# Side-chain choices in a minibinder for a helicase-related protein

Target sequence: MDVKKIVSAYAGKNDKGQNEIDLKGLASDKAFREQAIKAVIKEVQEKDDVCVLIPAFRRDNTHLSKLINELALTLQVKTLVTGDVTNLKRVKSHPKNIMLIKQSFRTGKELQAQIDEIKAMGCTVSVFCLLAHSSAKLQSFGYQNEVKIKALVAVDEIPYI

Starting binder sequence: HLDLGPDDWAAYFNTRDADGRRKYVALVLNPDGDALALYTIVDGEIVDETDDPDLLRRAMDAL

Predicted starting complex, target first:
Amino acid sequence: MDVKKIVSAYAGKNDKGQNEIDLKGLASDKAFREQAIKAVIKEVQEKDDVCVLIPAFRRDNTHLSKLINELALTLQVKTLVTGDVTNLKRVKSHPKNIMLIKQSFRTGKELQAQIDEIKAMGCTVSVFCLLAHSSAKLQSFGYQNEVKIKALVAVDEIPYI
Amino acid sequence: HLDLGPDDWAAYFNTRDADGRRKYVALVLNPDGDALALYTIVDGEIVDETDDPDLLRRAMDAL
Repeated sequence: MDVKKIVSAYAGKNDKGQNEIDLKGLASDKAFREQAIKAVIKEVQEKDDVCVLIPAFRRDNTHLSKLINELALTLQVKTLVTGDVTNLKRVKSHPKNIMLIKQSFRTGKELQAQIDEIKAMGCTVSVFCLLAHSSAKLQSFGYQNEVKIKALVAVDEIPYI
Repeated sequence: HLDLGPDDWAAYFNTRDADGRRKYVALVLNPDGDALALYTIVDGEIVDETDDPDLLRRAMDAL
């Protein structure tokens, strides 16, 4: 199934008439999780010796637990760490090439702080987002922060919305 | 699957056993860094789970 078509089924309008994606519904969708896992596998296969970091958002992270567990059991990376970026300091032996996985990208303020903190640890970082609200903003963010950043789906590229 | 609370975190270490099967060692921690549980998973199945303080401490030292 086309991942853009899956995401389109969770598109709606908020109380202000703005486009909004039901991220809880999407993360619970088995077909979406399957596509997300396949995409992450492809990204890690293109890299040597990577540590995957999946940061938790307090408000939204409980709906991601199923995806995180599925990734942990499926990926063939040496190390996967969940939670706050500072948890990398508590793991003695992890690869210095960090792949940061984000549920969504809109403005990147939190993401920018996370990238800066990872770089301050002497690590390299790349970013993979499951969903970006704007492809143009995602590309601009990657350029401005000198980071490779990709998204599985960009909302502004979905023809069905 | 592993049961993580909303603020808990985990470190997963991926390898293969002598038979070539996938083996995961997963250490679950609270936000303060205290180890809560240690799981051994082979071919997608939990084959061992412990909260024994001595085993958790040894796993923390090996991370």

The target is a helicase C-terminal domain-containing protein from Alphaproteobacteria, possibly just one domain of it. The site runs from a helix bearing Asn69, Ala72 and Leu73, through a loop (Leu75 to Lys78) and a strand (Thr79 to Thr82), to helical Asn87 and Arg90 and another loop (Val91 to Ser93).

All structures and outcomes here are computational predictions, not experimental measurements. The 63-residue starting binder, which has no reliable modelled placement on the target, is the first running best. Every mutation is in the binder.

## The binder's N-terminal region and its neighbors

Problem: Trial 1 makes Leu2→Gln/Gly33→Ile, both in loops. How does it compare with the start?

Solution: It is inferior by the score. Position 2 turns polar and position 33 trades flexibility for bulk, but neither design docks convincingly, so contacts offer no explanation.

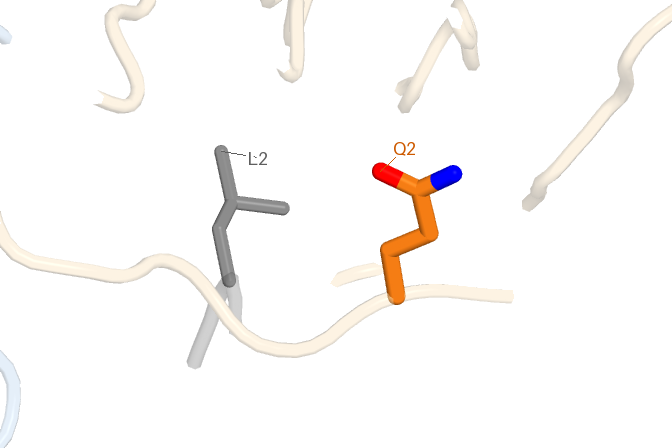
Leu2→Gln with the designs superimposed and no target residue near enough to draw; close-ups show old side chains in gray, new ones in orange and target residues in blue. Throughout, dashed lines are the polar contacts of just the one model drawn; some don't hold up in repeat predictions, and the text doesn't count them.

Problem: What follows in trial 2 from Leu4→Glu/Tyr12→Asn, in the opening loop and strand 1?

Solution: Predicted affinity is lower. Placement remains uncertain, though losing a leucine and an aromatic ring may leave less nonpolar surface to bury.

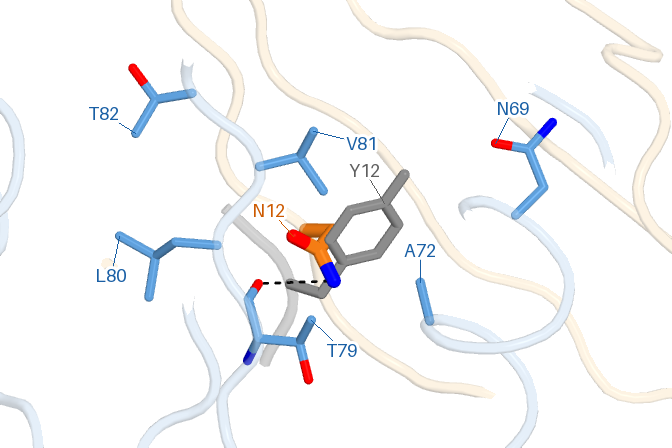
Tyr12→Asn with target residues including Asn69, Ala72, Thr79 and Val81.

Problem: Trial 3 puts Ala11→Pro/Arg22→Asn into strands 1 and 2. What is the effect?

Solution: The start is superior by the score. There are no dependable contacts to compare, but proline lacks a backbone NH and may disturb the binder's sheet.

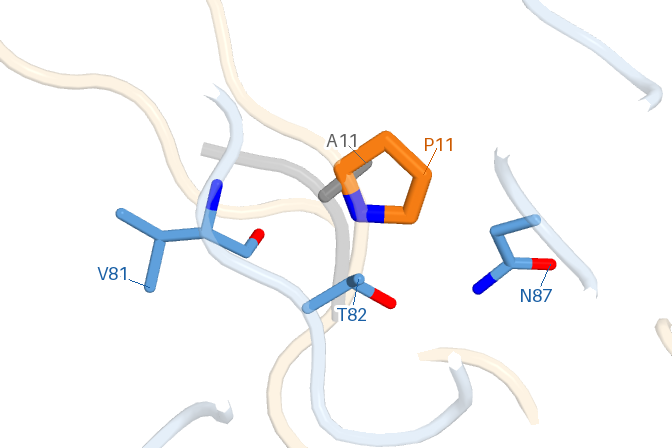
Ala11→Pro, with the designs superimposed, beside target Val81, Thr82 and Asn87.

Problem: How does trial 4 fare with Leu2→Ala/Trp9→Tyr, in the opening loop and strand 1?

Solution: Predicted affinity falls. Both side chains shrink, although position 9 stays aromatic; without a settled binding mode, the cause is unclear.

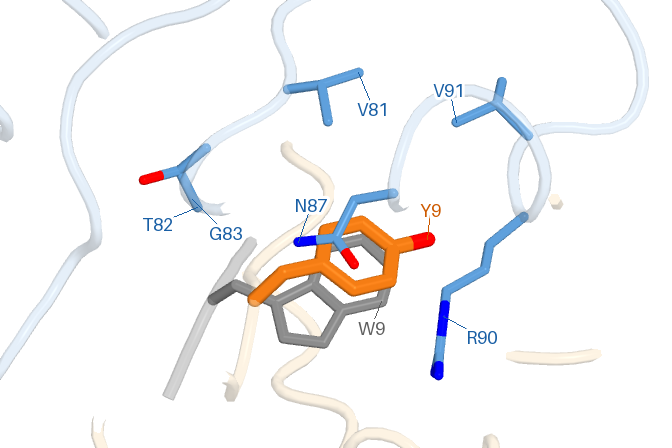
Trp9→Tyr with target residues including Val81, Thr82, Asn87 and Arg90.

Problem: Trial 5 changes strand 1 with Trp9→Asn/Asn14→Leu. What results?

Solution: The variant is inferior by the score and still has no clear docking position. Leucine at 14 may not make up for the large ring lost at 9.

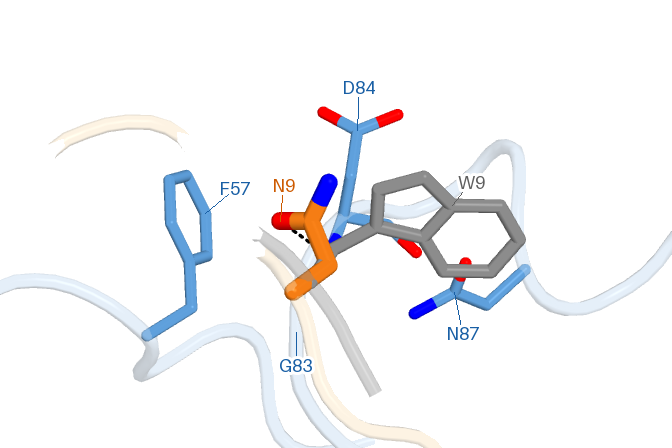
Trp9→Asn, with the designs superimposed, beside target Phe57, Gly83, Asp84 and Asn87.

Problem: What does Ala10→Pro/Phe13→Leu do to strand 1 in trial 6?

Solution: It lowers predicted affinity. Docking is unresolved, but proline removes a backbone donor that strand pairing could use, and position 13 loses its ring.

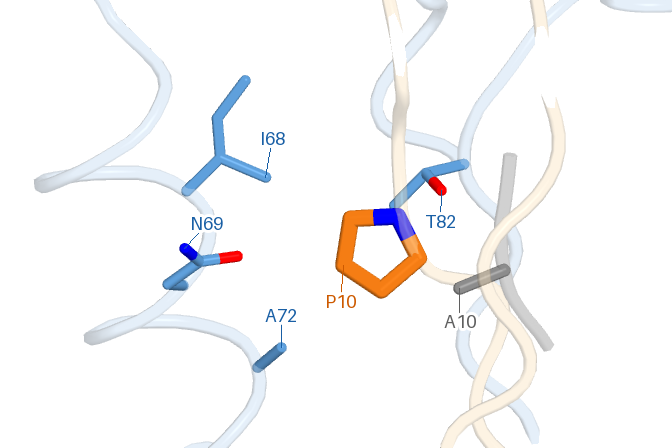
Ala10→Pro with target Ile68, Asn69, Ala72 and Thr82.

Problem: Trial 7 combines Gly5→Pro/Ile46→Leu, in the opening loop and strand 4. Where does it stand?

Solution: It is inferior to the start by the score. Proline stiffens the loop and leucine shifts a side-chain branch, but no trustworthy interface links either to the result.

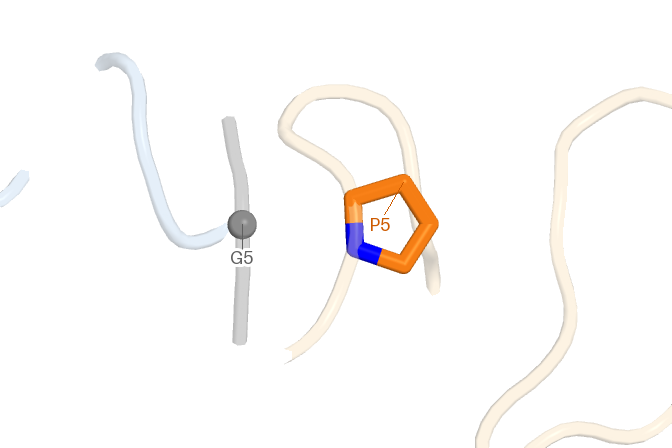
Gly5→Pro with the designs superimposed and no target residue within drawing range.

Problem: How does trial 8 turn out with Leu2→Glu/Tyr12→Leu?

Solution: Predicted affinity is lower. The loop gains a charge and strand 1 loses an aromatic ring; with placement still uncertain, neither can be singled out.

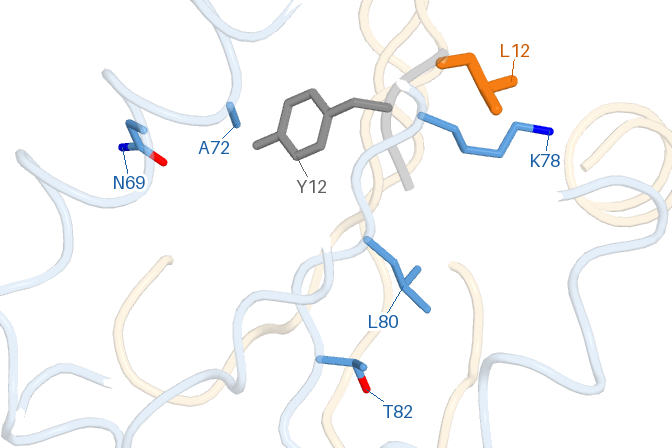
Tyr12→Leu with target residues including Asn69, Ala72 and Leu80.

Problem: Trial 9 replaces neighbors in strand 1, Tyr12→Met/Phe13→Pro. What happens?

Solution: It is probably inferior by the score. Removing both rings and adding proline could weaken the strand, though there are no firm contacts to check. The start remains the running best.

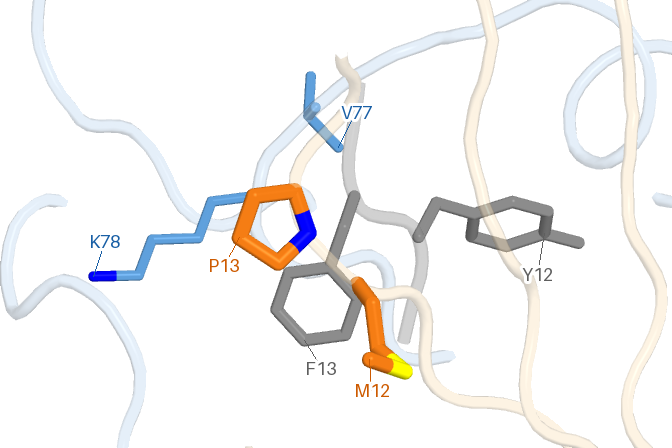
Tyr12→Met/Phe13→Pro, with the designs superimposed, beside target Val77 and Lys78.

## The chain ends and strands

Problem: Trial 10 makes His1→Asn/Ile41→Val, at the N-terminus and in strand 3. How does it compare?

Solution: Predicted affinity is far higher, and this becomes the running best. The binder now docks in a well-defined way. Its Val41 rests against target Leu73, a natural nonpolar pairing, while its Asn1 only grazes target Asn69. Valine is one carbon smaller than isoleucine and may fit the helix surface more easily, but the paired mutations share the credit.

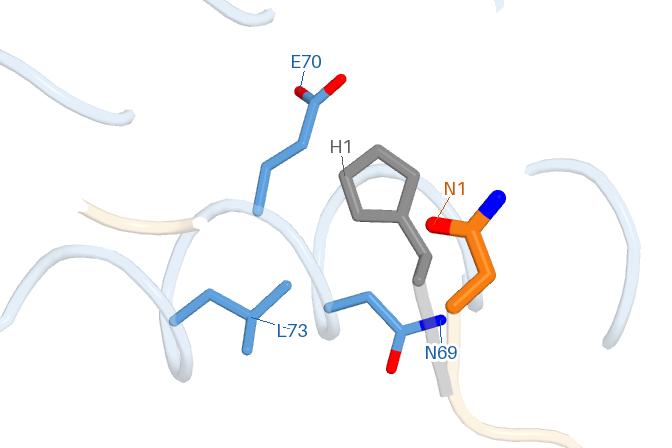
His1→Asn with target Asn69, Glu70 and Leu73.

Problem: What comes of Trp9→Ser/Leu63→Asp, in strand 1 and at the C-terminus, in trial 11?

Solution: The variant is far inferior by the score and loses its defined placement. In the running best, Trp9 lies against target Leu80, Thr82, Asn87 and Arg90. Binder Leu63 packs with target Val91, and its backbone hydrogen-bonds to target Lys78. Serine is too small to cover the tryptophan's patch, and aspartate is a poor partner for valine, so either could be responsible.

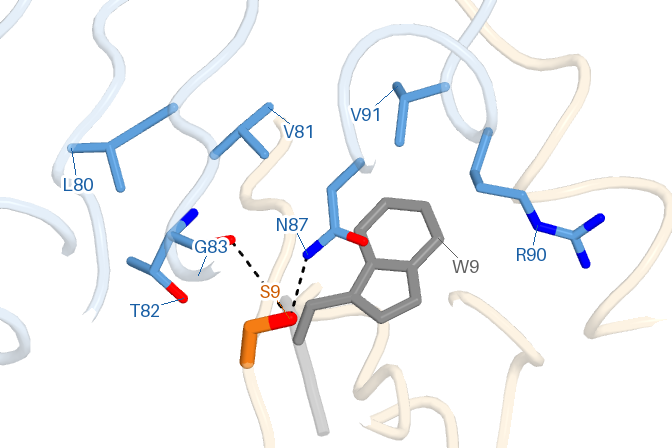
Trp9→Ser with target residues including Leu80, Thr82, Asn87 and Arg90.

Problem: Trial 12 alters both ends of the chain with Leu2→Val/Leu63→Glu. What is the outcome?

Solution: Predicted affinity is much lower, and docking becomes unreliable. Binder Leu2 had offered a backbone hydrogen bond to target Asn69, which valine could in principle keep. Glutamate, like aspartate in trial 11, replaces the nonpolar partner of target Val91 with a charge. The repetition suggests that position 63 prefers a hydrophobic residue, although neither trial isolates it.

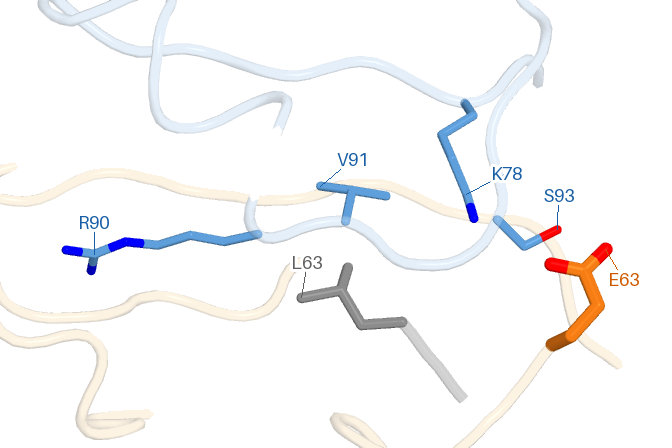
Leu63→Glu, with the designs superimposed, beside target Lys78, Arg90, Val91 and Ser93.

Problem: How does the middle of strand 1 respond to Ala10→Gly/Ala11→Pro in trial 13?

Solution: The running best is far superior by the score. Its Ala10 pairs backbone to backbone with target Val81, and its Ala11 just brushes target Thr79 and Leu80. The variant has no dependable placement. Flexible glycine beside a constrained proline plausibly disrupts the extended shape needed to pair with the target's strand.

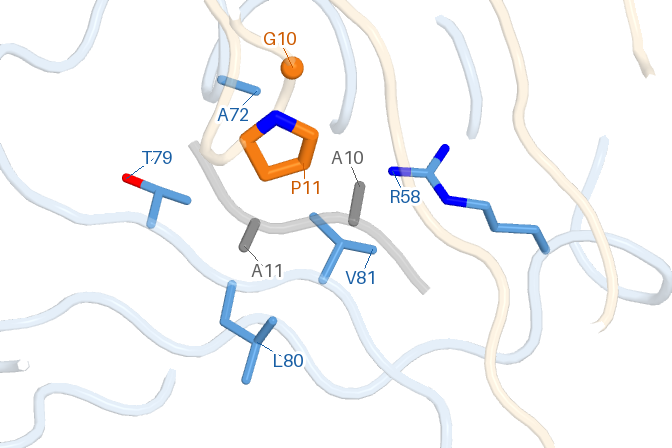
Ala10→Gly/Ala11→Pro with target residues including Thr79, Leu80 and Val81.

Problem: Trial 14 brings Tyr12→Phe/Ala37→Arg to strands 1 and 3. What does the model predict?

Solution: Predicted affinity is higher, and both mutations join the running best. Binder Tyr12 had packed against target Ala72, Leu73, Thr79 and Val81. Phe12 keeps all but the Thr79 packing and preserves the backbone pairing with Thr79, while binder Trp9 gains target Val91. A ring without a hydroxyl may suit this largely nonpolar patch better. Position 37 makes no consistent target contact before or after, though an indirect contribution is possible.

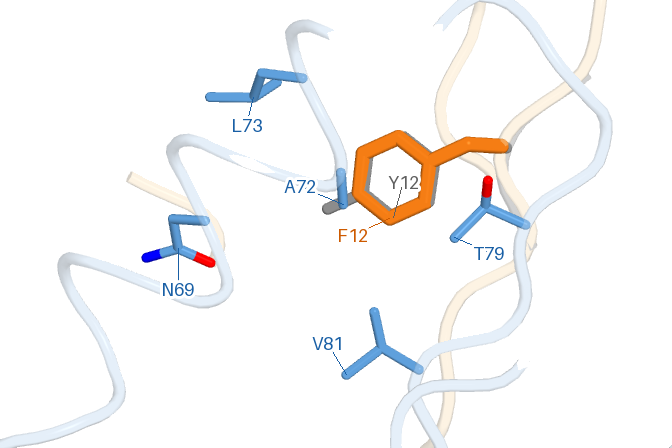
Tyr12→Phe with target Asn69, Ala72, Leu73, Thr79 and Val81.

## Strands 1 and 2 and the surrounding loops

Problem: What is the effect in trial 15 of Ala10→Glu/Tyr24→Gly, in strands 1 and 2?

Solution: Predicted affinity drops sharply, and the binding mode becomes uncertain. Binder Tyr24 had hydrogen-bonded to the backbone of target Ala72 and leaned on Leu73 and Gln76; glycine has no side chain for either job. Glutamate meanwhile brings bulk and charge to the position that pairs with target Val81. Both changes could contribute.

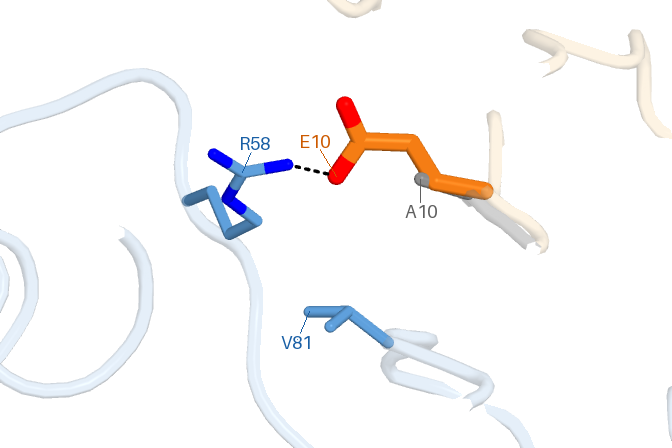
Ala10→Glu with target Arg58 and Val81.

Problem: Trial 16 makes Asn14→Asp/Gly44→Ser, in strand 1 and a loop. How does it fare?

Solution: It is inferior by the score. Binder Asn14 had hydrogen-bonded to the backbone of target Gln76, whereas Asp14, whose charged side chain cannot donate such a bond, only skims target Lys78. Ser44 bonds to the backbone of target Leu73, where glycine had merely grazed Leu73 and Thr74.

Elsewhere, binder Leu2 gains a backbone bond to target Asn69 and packing with Leu73, but binder Trp9 gives up target Leu80, Thr82 and Val91 for Val81. The losses appear to outweigh the new contacts.

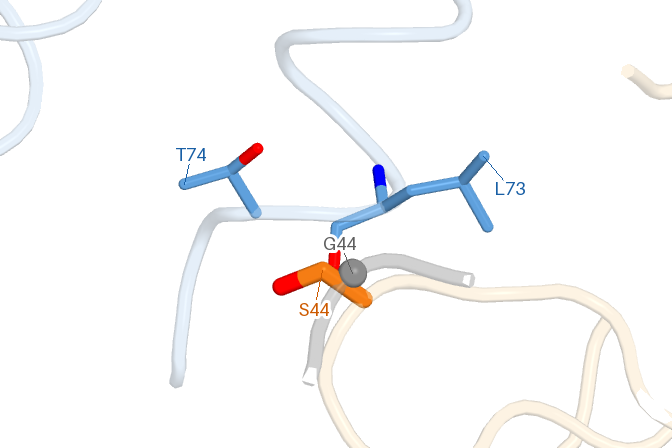
Gly44→Ser with target Leu73 and Thr74.

Problem: What does Trp9→Asn/Gly44→Met produce in trial 17?

Solution: Predicted affinity is far lower, with no secure placement left. Asparagine cannot match the reach of Trp9 across target Leu80, Thr82, Asn87, Arg90 and Val91. Methionine may also crowd target Leu73 and Thr74, which Gly44 lightly touched. Every trial replacing Trp9 has lost ground, suggesting that its broad ring matters, though each includes another mutation.

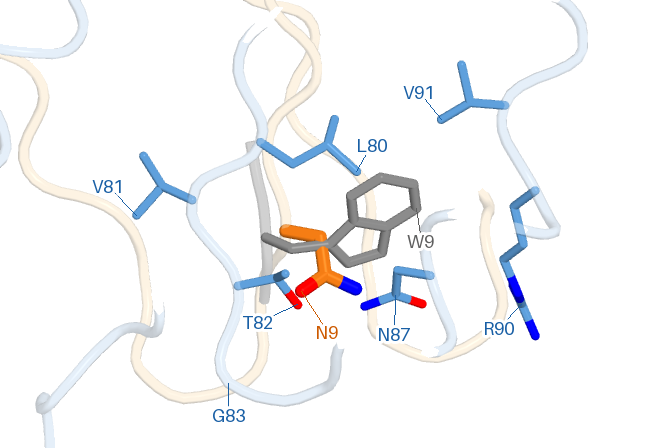
Trp9→Asn, with the designs superimposed, beside target residues including Leu80, Thr82, Asn87, Arg90 and Val91.

Problem: Trial 18 applies Leu4→Ile/Tyr24→Arg to the opening loop and strand 2. Where does it stand?

Solution: It is superior by the score and becomes the running best. Ile4 packs against target Val81, which leucine had only brushed. Arg24 gives up tyrosine's contacts with target Ala72 and Leu73, still rests on Gln76, and hydrogen-bonds to the backbone of Leu75, Gln76 and Val77. Its long, donor-rich side chain seems well matched to the carbonyls just beyond the helix.

Binder Leu2 and Ala11 gain packing with target Asn69 and Leu80, respectively, while Trp9 loses Val91 and Phe12 loses Val81. Either mutation may account for the gain.

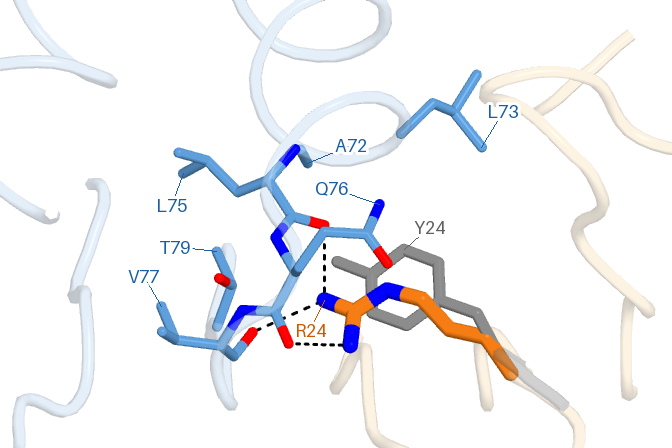
Tyr24→Arg with target residues including Leu73, Leu75, Gln76 and Val77.

Problem: What follows in trial 19 from Arg24→Leu/Asp32→Met, in strand 2 and a loop?

Solution: Predicted affinity is much lower. Leu24 packs against target Leu73, but its side chain cannot hydrogen-bond to the loop from Leu75 to Val77. Binder Asp32 had made a backbone bond to target Arg90; Met32 makes only a glancing contact and lacks a complementary charge. Binder Trp9 regains target Val91, while Ala11 loses Leu80. Nonpolar packing apparently fails to replace the polar interactions.

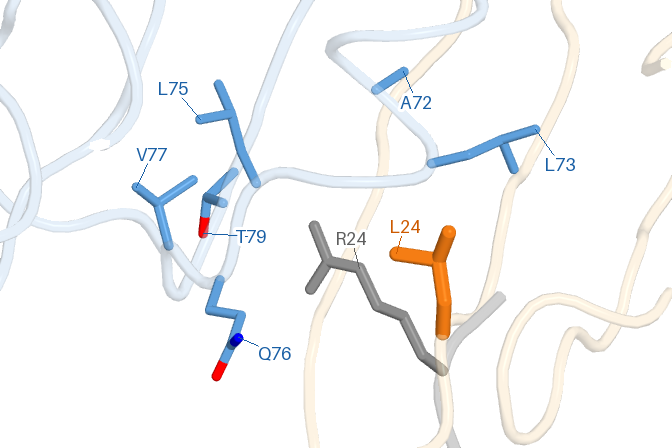
Arg24→Leu with target residues including Leu73, Leu75, Gln76 and Val77.

## The whole interface

The overall best is the trial 18 design, carrying His1→Asn/Leu4→Ile/Tyr12→Phe/Tyr24→Arg/Ala37→Arg/Ile41→Val. Its predicted affinity is far higher than the start's, and its interface is modelled with confidence.

Final binder sequence: NLDIGPDDWAAFFNTRDADGRRKRVALVLNPDGDALRLYTVVDGEIVDETDDPDLLRRAMDAL

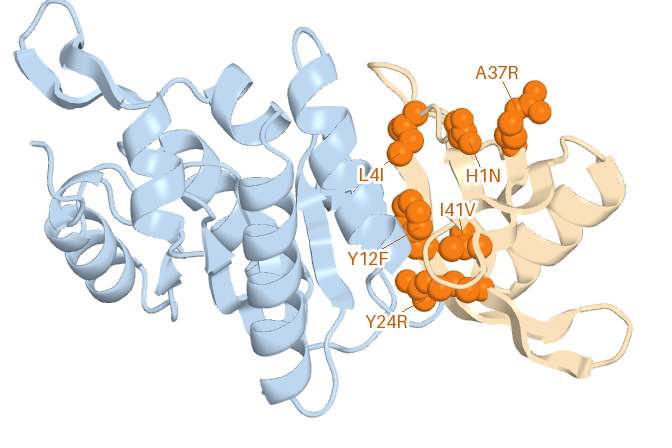
The whole final complex, with the target in pale blue, the binder in pale orange and side chains that differ from the start as orange spheres.

The predictions favor a binder strand that pairs with the target's, binder Ala10 with Val81 and binder Phe12 with Thr79. Nonpolar side chains surround that pairing: a broad tryptophan at 9 over target Leu80, Thr82, Asn87 and Arg90, phenylalanine at 12 against Ala72 and Leu73, and a compact valine at 41 on Leu73. Binder Leu2, Ile4, Ala11, Phe13 and Leu63 add packing with target Asn69, Val81, Leu80, Lys78 and Val91, respectively.

At the edges, the predictions favor hydrogen bonds: arginine at 24 to the target backbone from Leu75 to Val77, the backbone of binder Pro31 and Asp32 to target Arg90, and that of Leu63 to target Lys78.

With the caution that every mutation was tested in a pair, the predictions argue against proline in strand 1, glycine or glutamate at 10, smaller residues at 9, acidic residues at 14 or 63, larger residues than glycine at 44, methionine at 32, and a residue at 24 whose side chain cannot donate hydrogen bonds.